Mutating a nanobody against an Acinetobacter DUF3060 protein

The target was a DUF3060 domain-containing protein from an unclassified Acinetobacter, possibly just one domain of it. The site ran across several beta strands and their adjoining loops, and the binder was a 123-residue nanobody.

Target sequence: MTHSQIIISSPDTVASYDCAGRSVNIPAPDSRITLKGSCPMITIAGPNTTVYVESVNKINIYGPNSKVYYQKSTHPSRQVSINAVGPGSAAYKR

Starting nanobody: QVQLVESGGGLAKPGGSLRLSCVATGTSFDIFLMGWYRQAPGKDRELVAEITFDGLISYADSVKGRFTISRDDAKNAVYLQMSDLKSEDTAVYYCNILAVLRGRRPSDIDEYWGQGTRVTVSS

Co-folded model of the target and the binder:
């Protein structure tokens, strides 16, 4: 079990992170985030934010107009779980 | 608007090399993600390689060690160096860009595709 979490809270963040098995929480609005490595869970509370993630299991999008682009599942036998709640939010497989 | 111009396709023999180029032109834009997809006859389009604005690179397993993606930010260009080509690499290769037009919100990202460049590897 990973005991740490990546938290990205500053508005207008343009950055990349190696998840290294950590979950990611993004309250930041208006951001463009790239996530490398295994990122079991991504939660986006911030609006107008776009995330690219290489490997993920669960994607939760609460921020309006926020989007996730993902490559593959961290679990080879399971599809990525997507909960896109915010209006205009979506996740797209690359 | 963003327009993509691909070049570099053609005929190669097994074991040969080709270099694909894609240049993005148009109104001012910021590129979030650039990449190459391919589609063989009767098959779904598949990702070959992609590179993010800050240099994160991903490859399809079938091309790792043989293909190299790179970019030239000054030219808004992305390249695919294809080496050790195999017959299974035969496909139309498409440049793909995710970009936001200047003045738009980061979430107003749009997807752009080139017209495709054909690569044929024949033995």
């Amino acid at each position: 079990m990973t005991h740490s979490q990546i938290i990205i809270s500053s508005p207008d963040t343009v950055a990349s992170y190696d998840c290294a098995g950590r979950s990611v929480n993004i309250p930041a609005p208006d951001s463009r985030i790239t996530l490398k490595g295994s990122c079991p869970m991504i939660t986006i509370a911030g609006p107008n934010t776009t995330v690219y993630v290489e490997s993920v299991n669960k994607i939760n999008i609460y921020g309006p107009n926020s989007k996730v682009y993902y490559q593959k599942s961290t679990h080879p036998s399971r599809q990525v779980s997507i909960n896109a709640v915010g209006p205009g939010s979506a996740a797209y497989k690359r | 608007q963003v327009q993509l111009v691909e070049s570099g396709g053609g005929l190669a023999k097994p074991g040969g090399s080709l270099r694909l180029s894609c240049v993005a032109t148009g109104t001012s834009f910021d590129i979030f993600l650039m990449g190459w997809y391919r589609q063989a006859p009767g098959k779904d389009r598949e990702l070959v390689a992609e590179i993010t604005f800050d240099g994160l690179i991903s490859y399809a397993d079938s091309v790792k060690g043989r293909f190299t993606i790179s970019r030239d930010d000054a030219k808004n260009a992305v390249y695919l160096q294809m080496s050790d080509l195999k017959s299974e690499d035969t496909a139309v290769y498409y440049c793909n860009i995710l970009a936001v037009l200047r003045g738009r919100r980061p979430s107003d990202i749009d997807e752009y595709w080139g017209q495709g460049t054909r690569v044929t590897v024949s033995s």

Residues are numbered sequentially along each chain, without an antibody numbering scheme. All structures and binding changes were computed, and none was confirmed by measurement. A script chose the nanobody mutations, and each mutant was made from and compared with the best design so far, called the parent.

The first mutant combined F32Q in CDR1 with L98D in CDR3. Phe32 had packed against the target's Arg32 and Tyr52, and Leu98 against its Tyr69 and Arg94. Predicted binding deteriorated sharply, and the pair was dropped. No reliable complex emerged. Making two hydrophobic contacts polar probably removed important packing, though their effects could not be separated.

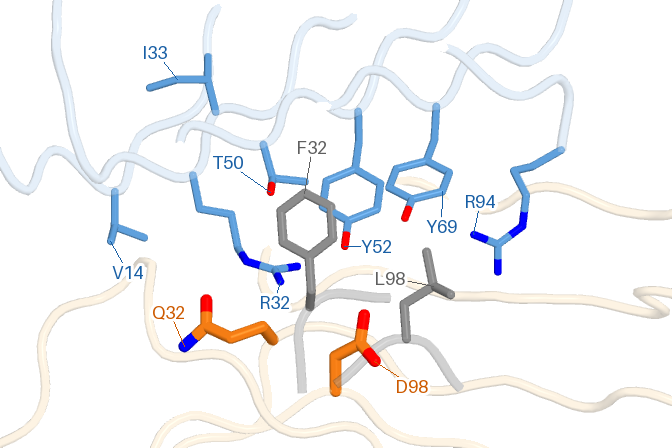
F32Q and L98D near target Arg32, Tyr52, Tyr69 and Arg94, with old side chains gray, new ones orange and target residues blue. These views use one predicted model apiece and draw its polar contacts as dashes; some don't hold up in repeat predictions, and the text doesn't count them.

L56Y changed a CDR2 leucine that lay against the target's Thr34 and Lys36. Relative to the parent, predicted binding improved, and this mutant became the new parent. Tyr56 kept the contact with target Lys36 and reached Glu54, packing against it and forming a hydrogen bond. Tyrosine probably suited this spot because its ring could rest on the lysine's carbon chain while its hydroxyl met the acid.

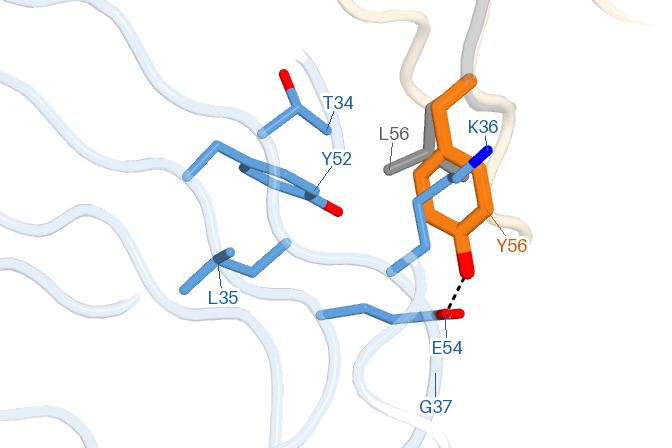
L56Y beside target Thr34, Lys36 and Glu54.

E50F and Y59T came together in CDR2. Glu50 had packed against and hydrogen-bonded to the target's Tyr52 and formed a salt bridge with its Arg94, while Tyr59 only grazed its Gln71. The computed verdict was strongly detrimental, so the parent stayed. The complex could not be modelled confidently. Glu50 seemed the likelier loss, since phenylalanine could supply neither its charge nor its hydrogen bond.

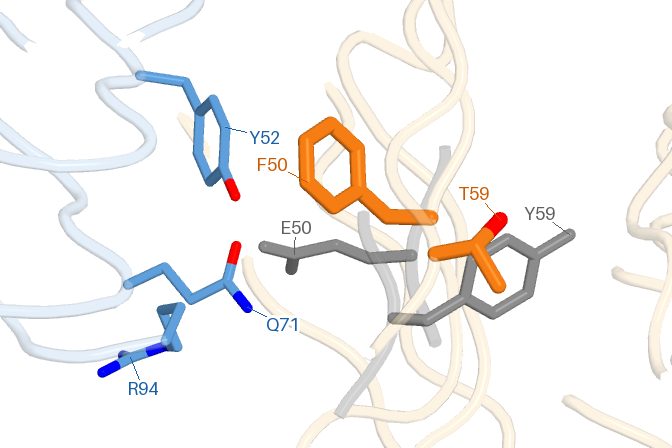
E50F and Y59T with target Tyr52, Gln71 and Arg94.

T52A shortened a CDR2 threonine that sat against the target's Thr34 and Tyr52. With this mutation, the target was expected to be held more weakly, and it was not kept. Ala52 only brushed target Thr34, suggesting that threonine's extra bulk filled useful space.

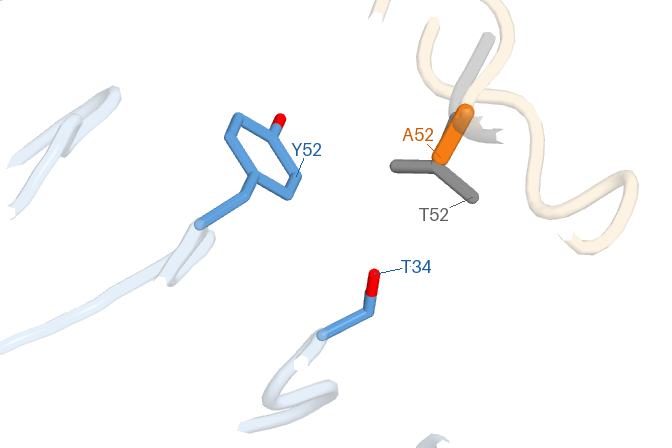
T52A next to target Thr34 and Tyr52.

S107G removed a CDR3 side chain that had touched the target's Asn48 and hydrogen-bonded to the backbone of its Asn65. The substitution greatly enhanced predicted affinity and was carried forward. The backbone of Gly107 now hydrogen-bonded to the target's Asn48 backbone and to its Lys67. Nearby, nanobody Asp108 gained a hydrogen bond to target Asn65 and Ile109 packed on target Lys67, although Arg105 lost a hydrogen bond to target Asn48. Glycine's small size and backbone freedom probably let the loop settle closer.

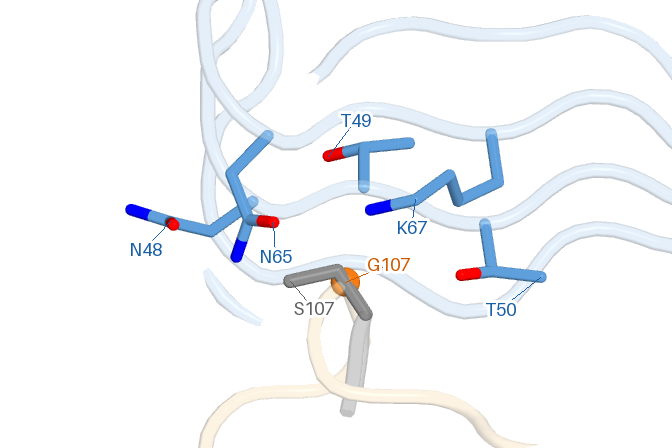
S107G among target Asn48, Asn65 and Lys67.

F53N replaced a CDR2 phenylalanine that rested on the target's Val14. Modelled binding fell steeply, and the mutant was discarded. Asn53 scarcely reached target Thr34, and nanobody Phe32 lost its packing on target Thr50 and Val51. A small amide was presumably poor cover for a hydrophobic valine, and a new salt bridge from nanobody Asp54 to target Lys36 did not compensate.

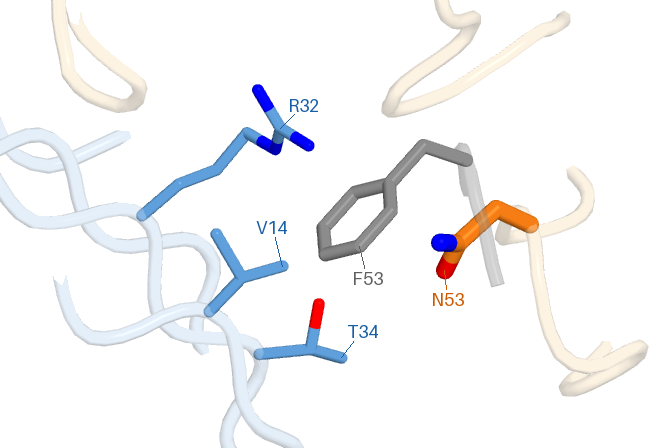
F53N near target Val14, Arg32 and Thr34.

The next mutant paired D30Y with F53L. Asp30, in CDR1, had been at the margin of the target's Arg32, and Phe53 lay on its Val14. Against the parent, predicted binding was far weaker, and neither mutation was kept. There was no dependable structure to inspect. Leucine may have been a poor substitute for the ring, or losing an acid near the arginine may have hurt.

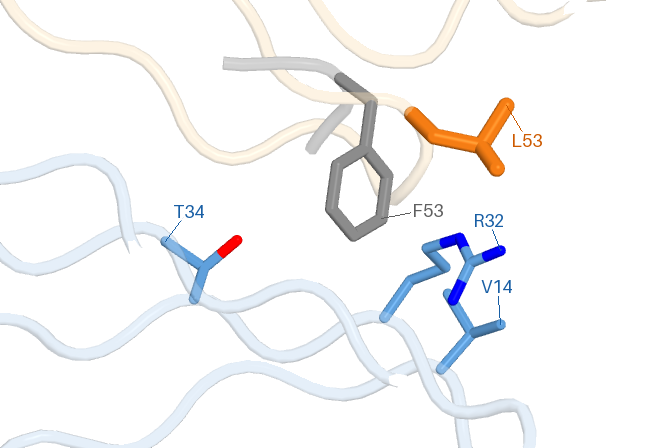
F53L with target Val14, Arg32 and Thr34.

T52A returned alongside S58N, also in CDR2. In this parent, Thr52 packed on the target's Tyr52 and Ser58 hydrogen-bonded to its Gln71. The pair was predicted to be very detrimental and was set aside. Asn58 kept the bond to target Gln71 and added packing, but Ala52 again made only glancing contact, and framework Leu47 lost touch with target Gln71 and Arg94. Given its earlier result alone, T52A probably explained part of the decline.

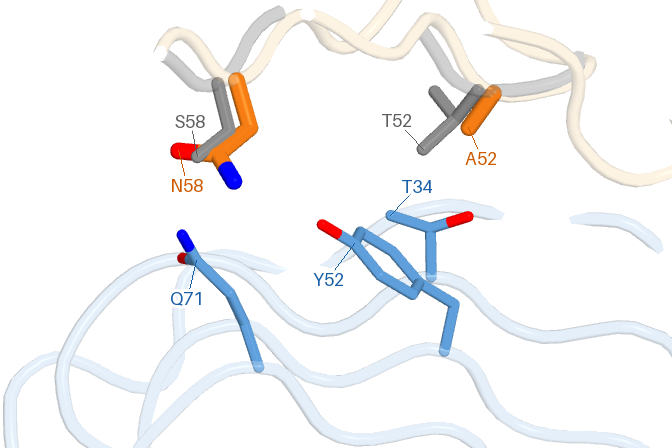
S58N and T52A with target Thr34, Tyr52 and Gln71.

S58N was then combined with V100I. Ser58 had its hydrogen bond to the target's Gln71, while Val100 in CDR3 had no consistent target contact. With both changes, the target was expected to be held more tightly, and this became the parent. Asn58 now hydrogen-bonded to target Tyr52, and the larger Ile100 reached target Arg32, though nanobody Leu47 lost its contact with target Gln71. Either new interaction could have supplied the gain.

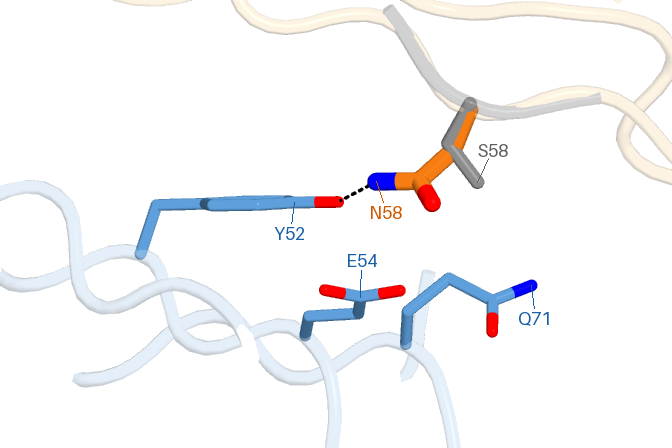
S58N near target Tyr52, Glu54 and Gln71.

F32T was tried with P106R. Phe32 by now covered the target's Arg32, Thr50, Val51 and Tyr52. Pro106, in CDR3, packed on the target's Asp30, Ser31 and Arg32, with a backbone hydrogen bond to its Thr50. The substitutions greatly reduced predicted affinity and were rejected. No trustworthy binding mode was found. Threonine probably covered too little surface, and arginine may have loosened the loop while bringing positive charge near target Arg32.

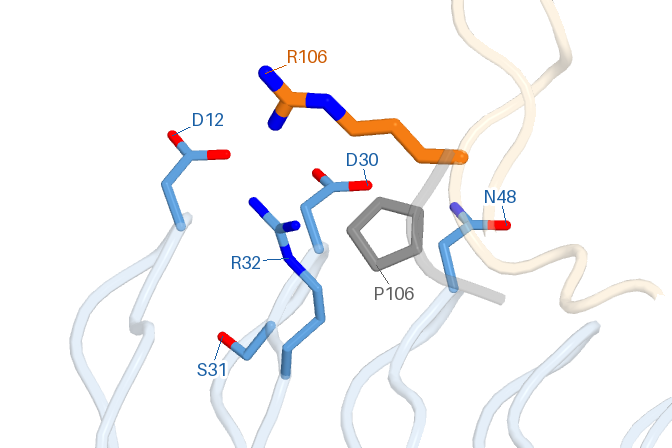
P106R laid onto the parent's pose, near target Asp30, Ser31 and Arg32.

F32D alone put an acid in place of the ring spanning the target's Arg32, Thr50, Val51 and Tyr52. Predicted binding deteriorated severely, and Phe32 stayed. Asp32 formed a salt bridge with target Arg32 but lost the rest of that patch, and nanobody Glu50 and Thr52 stopped packing on target Tyr52. Broad aromatic coverage apparently mattered more here than a matching charge.

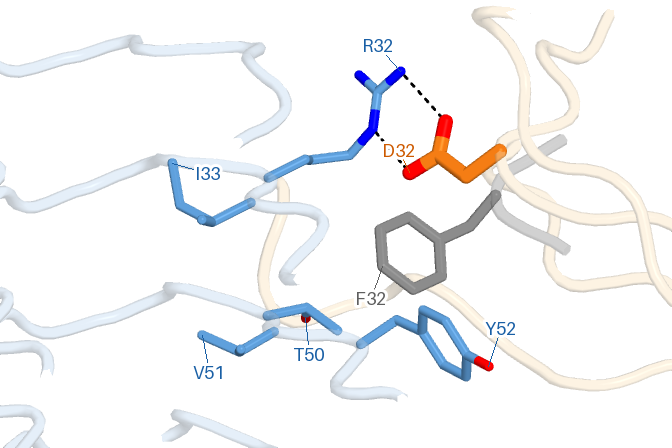
F32D facing target Arg32, Thr50, Val51 and Tyr52.

L98F and I109F enlarged two CDR3 residues. Leu98 had touched the target's Tyr69, and Ile109 its Thr50, Lys67 and Tyr69. Compared with the parent, computed binding dropped a long way, so both were discarded. The model gave no convincing complex. Both positions remained hydrophobic, so the trouble may have been shape, with one or both rings too bulky beside target Tyr69.

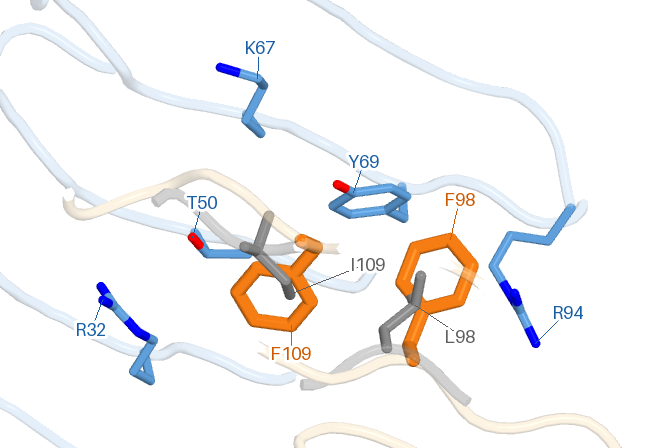
I109F and L98F around target Thr50, Lys67 and Tyr69.

L33V came with I100T. Leu33, in CDR1, had packed on the target's Tyr52 and Arg94, and Ile100 on its Arg32. The predicted effect was detrimental, and the parent remained. Val33 still touched target Tyr52 but fell short of Arg94, while Thr100 traded packing on target Arg32 for a hydrogen bond. Reduced hydrophobic contact at either position could have explained the result.

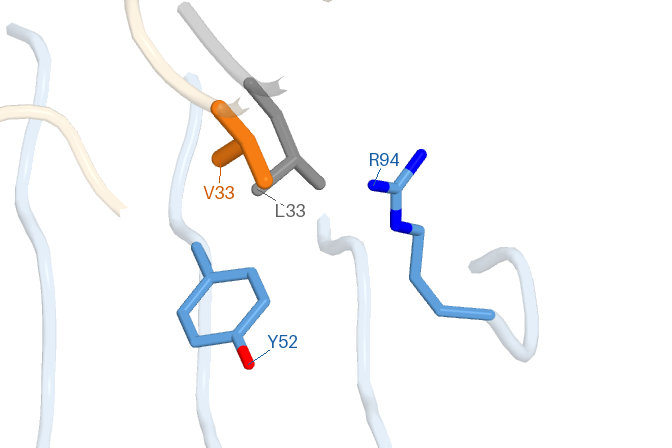
L33V beside target Tyr52 and Arg94.

I109S changed only the isoleucine lying across the target's Thr50, Lys67 and Tyr69. With serine there, the modelled grip on the target was much weaker, and Ile109 was retained. Ser109 made no lasting contact, and the nanobody shifted on the target, losing interactions as distant as the hydrogen bond from its Asp54 to target Thr34. This suggested that the isoleucine helped anchor the whole binding orientation.

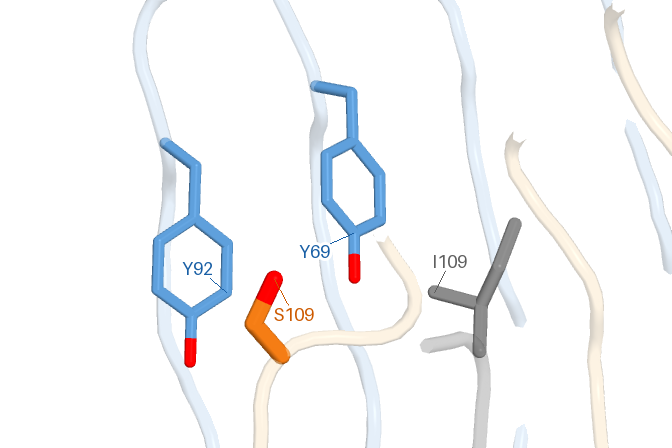
I109S near target Tyr69 and Tyr92, with the parent laid onto the mutant's pose.

L33Q and N96E both involved the target's Arg94. Leu33 had packed against it and target Tyr52, and Asn96 in CDR3 had hydrogen-bonded to it. The pair sharply reduced predicted affinity and was not adopted. Its placement on the target was uncertain. An acid beside an arginine might seem attractive, but nanobody Glu50 already paired with that residue, and glutamine may have spoiled the leucine's packing.

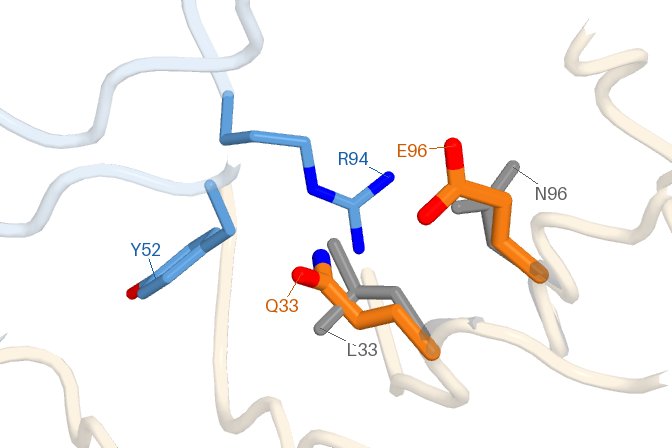
L33Q and N96E laid onto the parent's pose, with target Tyr52 and Arg94.

G107A added a methyl group to the glycine whose backbone bonded to the target's Asn48 and Lys67. Binding was predicted to worsen greatly, and the glycine stayed. Ala107 touched target Asn48, but the backbone hydrogen bonds disappeared, as did nanobody Ile109's packing on target Lys67. Together with the serine result, this implied that even a small side chain obstructed the loop's close fit.

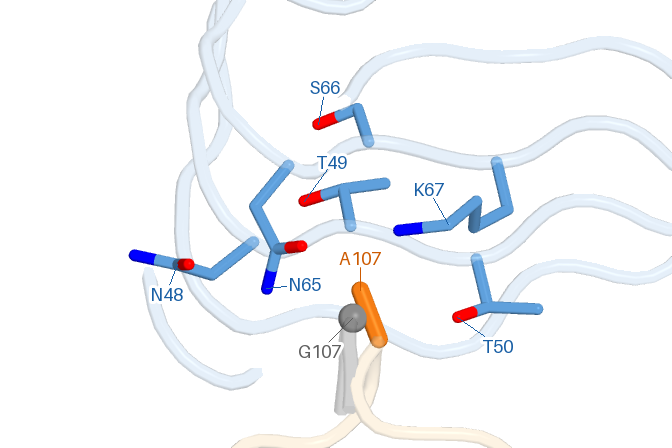
G107A among target Asn48, Asn65 and Lys67.

L33K was paired with D108G. Leu33 had rested on the target's Tyr52 and Arg94, and Asp108 in CDR3 had hydrogen-bonded to its Asn65. Relative to the parent, predicted binding was much poorer, and the pair was dropped. No credible complex was obtained. Lysine may have been repelled by target Arg94, while a second consecutive glycine removed a bonding side chain and may have made CDR3 too flexible.

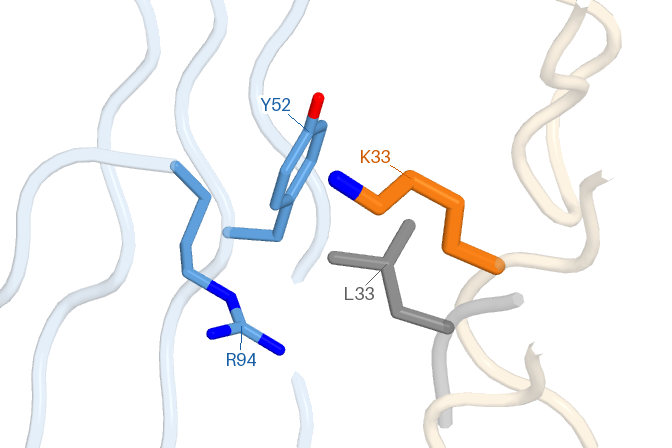
L33K next to target Tyr52 and Arg94.

F53Y was combined with G107A. Phe53 had packed on the target's Val14 and Arg32, and Gly107 had made backbone hydrogen bonds to its Asn48 and Lys67. The computed verdict was heavily unfavorable, leaving the parent unchanged. Tyr53 stayed on target Val14 and hydrogen-bonded to the backbone of its Ala15, but Ala107 again lost the glycine's bonds. Since G107A alone had a large predicted cost, this mutant said little about tyrosine itself.

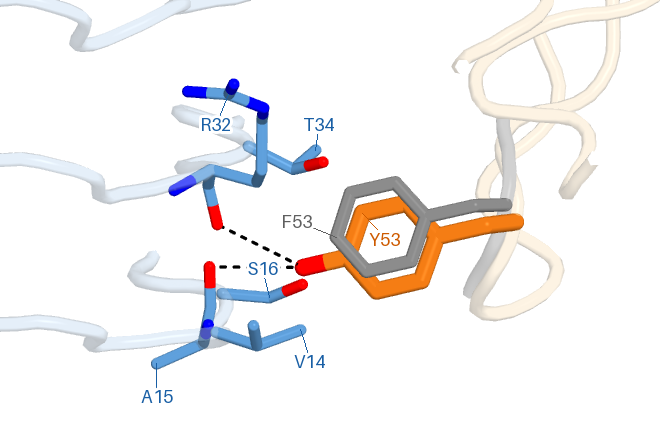
F53Y near target Val14, Ala15 and Arg32.

F32V and L33R altered neighboring CDR1 residues. Phe32 had spanned the target's Arg32, Thr50, Val51 and Tyr52, and Leu33 its Tyr52 and Arg94. With these mutations, the target was expected to be held far more weakly, and they were discarded. No well-defined complex resulted. Valine was probably too small to replace the ring, and arginine would have faced a like charge on the target.

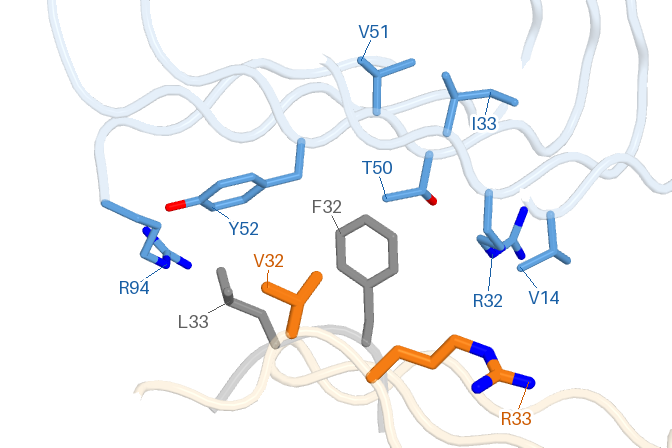
F32V and L33R with target Arg32, Thr50, Tyr52 and Arg94.

The best design overall carried L56Y, S58N, V100I and S107G. It was predicted to bind far better than the starting nanobody, with a confidently modelled interface.

Final nanobody: QVQLVESGGGLAKPGGSLRLSCVATGTSFDIFLMGWYRQAPGKDRELVAEITFDGYINYADSVKGRFTISRDDAKNAVYLQMSDLKSEDTAVYYCNILAILRGRRPGDIDEYWGQGTRVTVSS

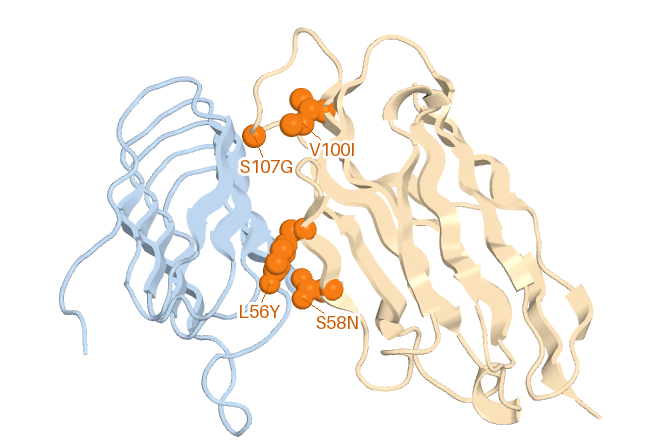
The whole final complex, with the target pale blue, the nanobody pale orange and side chains that differ from the start as orange spheres.

For this target, the predictions favored hydrophobic side chains of the right size across the strands. The clearest cases were nanobody Phe32 over target Arg32, Thr50, Val51 and Tyr52, Phe53 on target Val14, and Ile109 on target Thr50, Lys67 and Tyr69, with Thr52 adding packing against target Tyr52. They also favored glycine at nanobody position 107, for a close backbone approach to target Asn48, and tyrosine at 56, to reach target Lys36 and Glu54.

Other preferences rested only on paired mutations. These pointed to keeping nanobody Leu33, Glu50 and Asn96 around target Arg94, Leu98 on target Tyr69, and Pro106 and Asp108 in CDR3, and to adopting Asn58 and Ile100 together. The predictions argued against small polar replacements for the hydrophobic anchors, even one offering a salt bridge, and against a side chain at position 107. More tentatively, they disfavored extra bulk beside target Tyr69 and positive charge facing the target's arginines.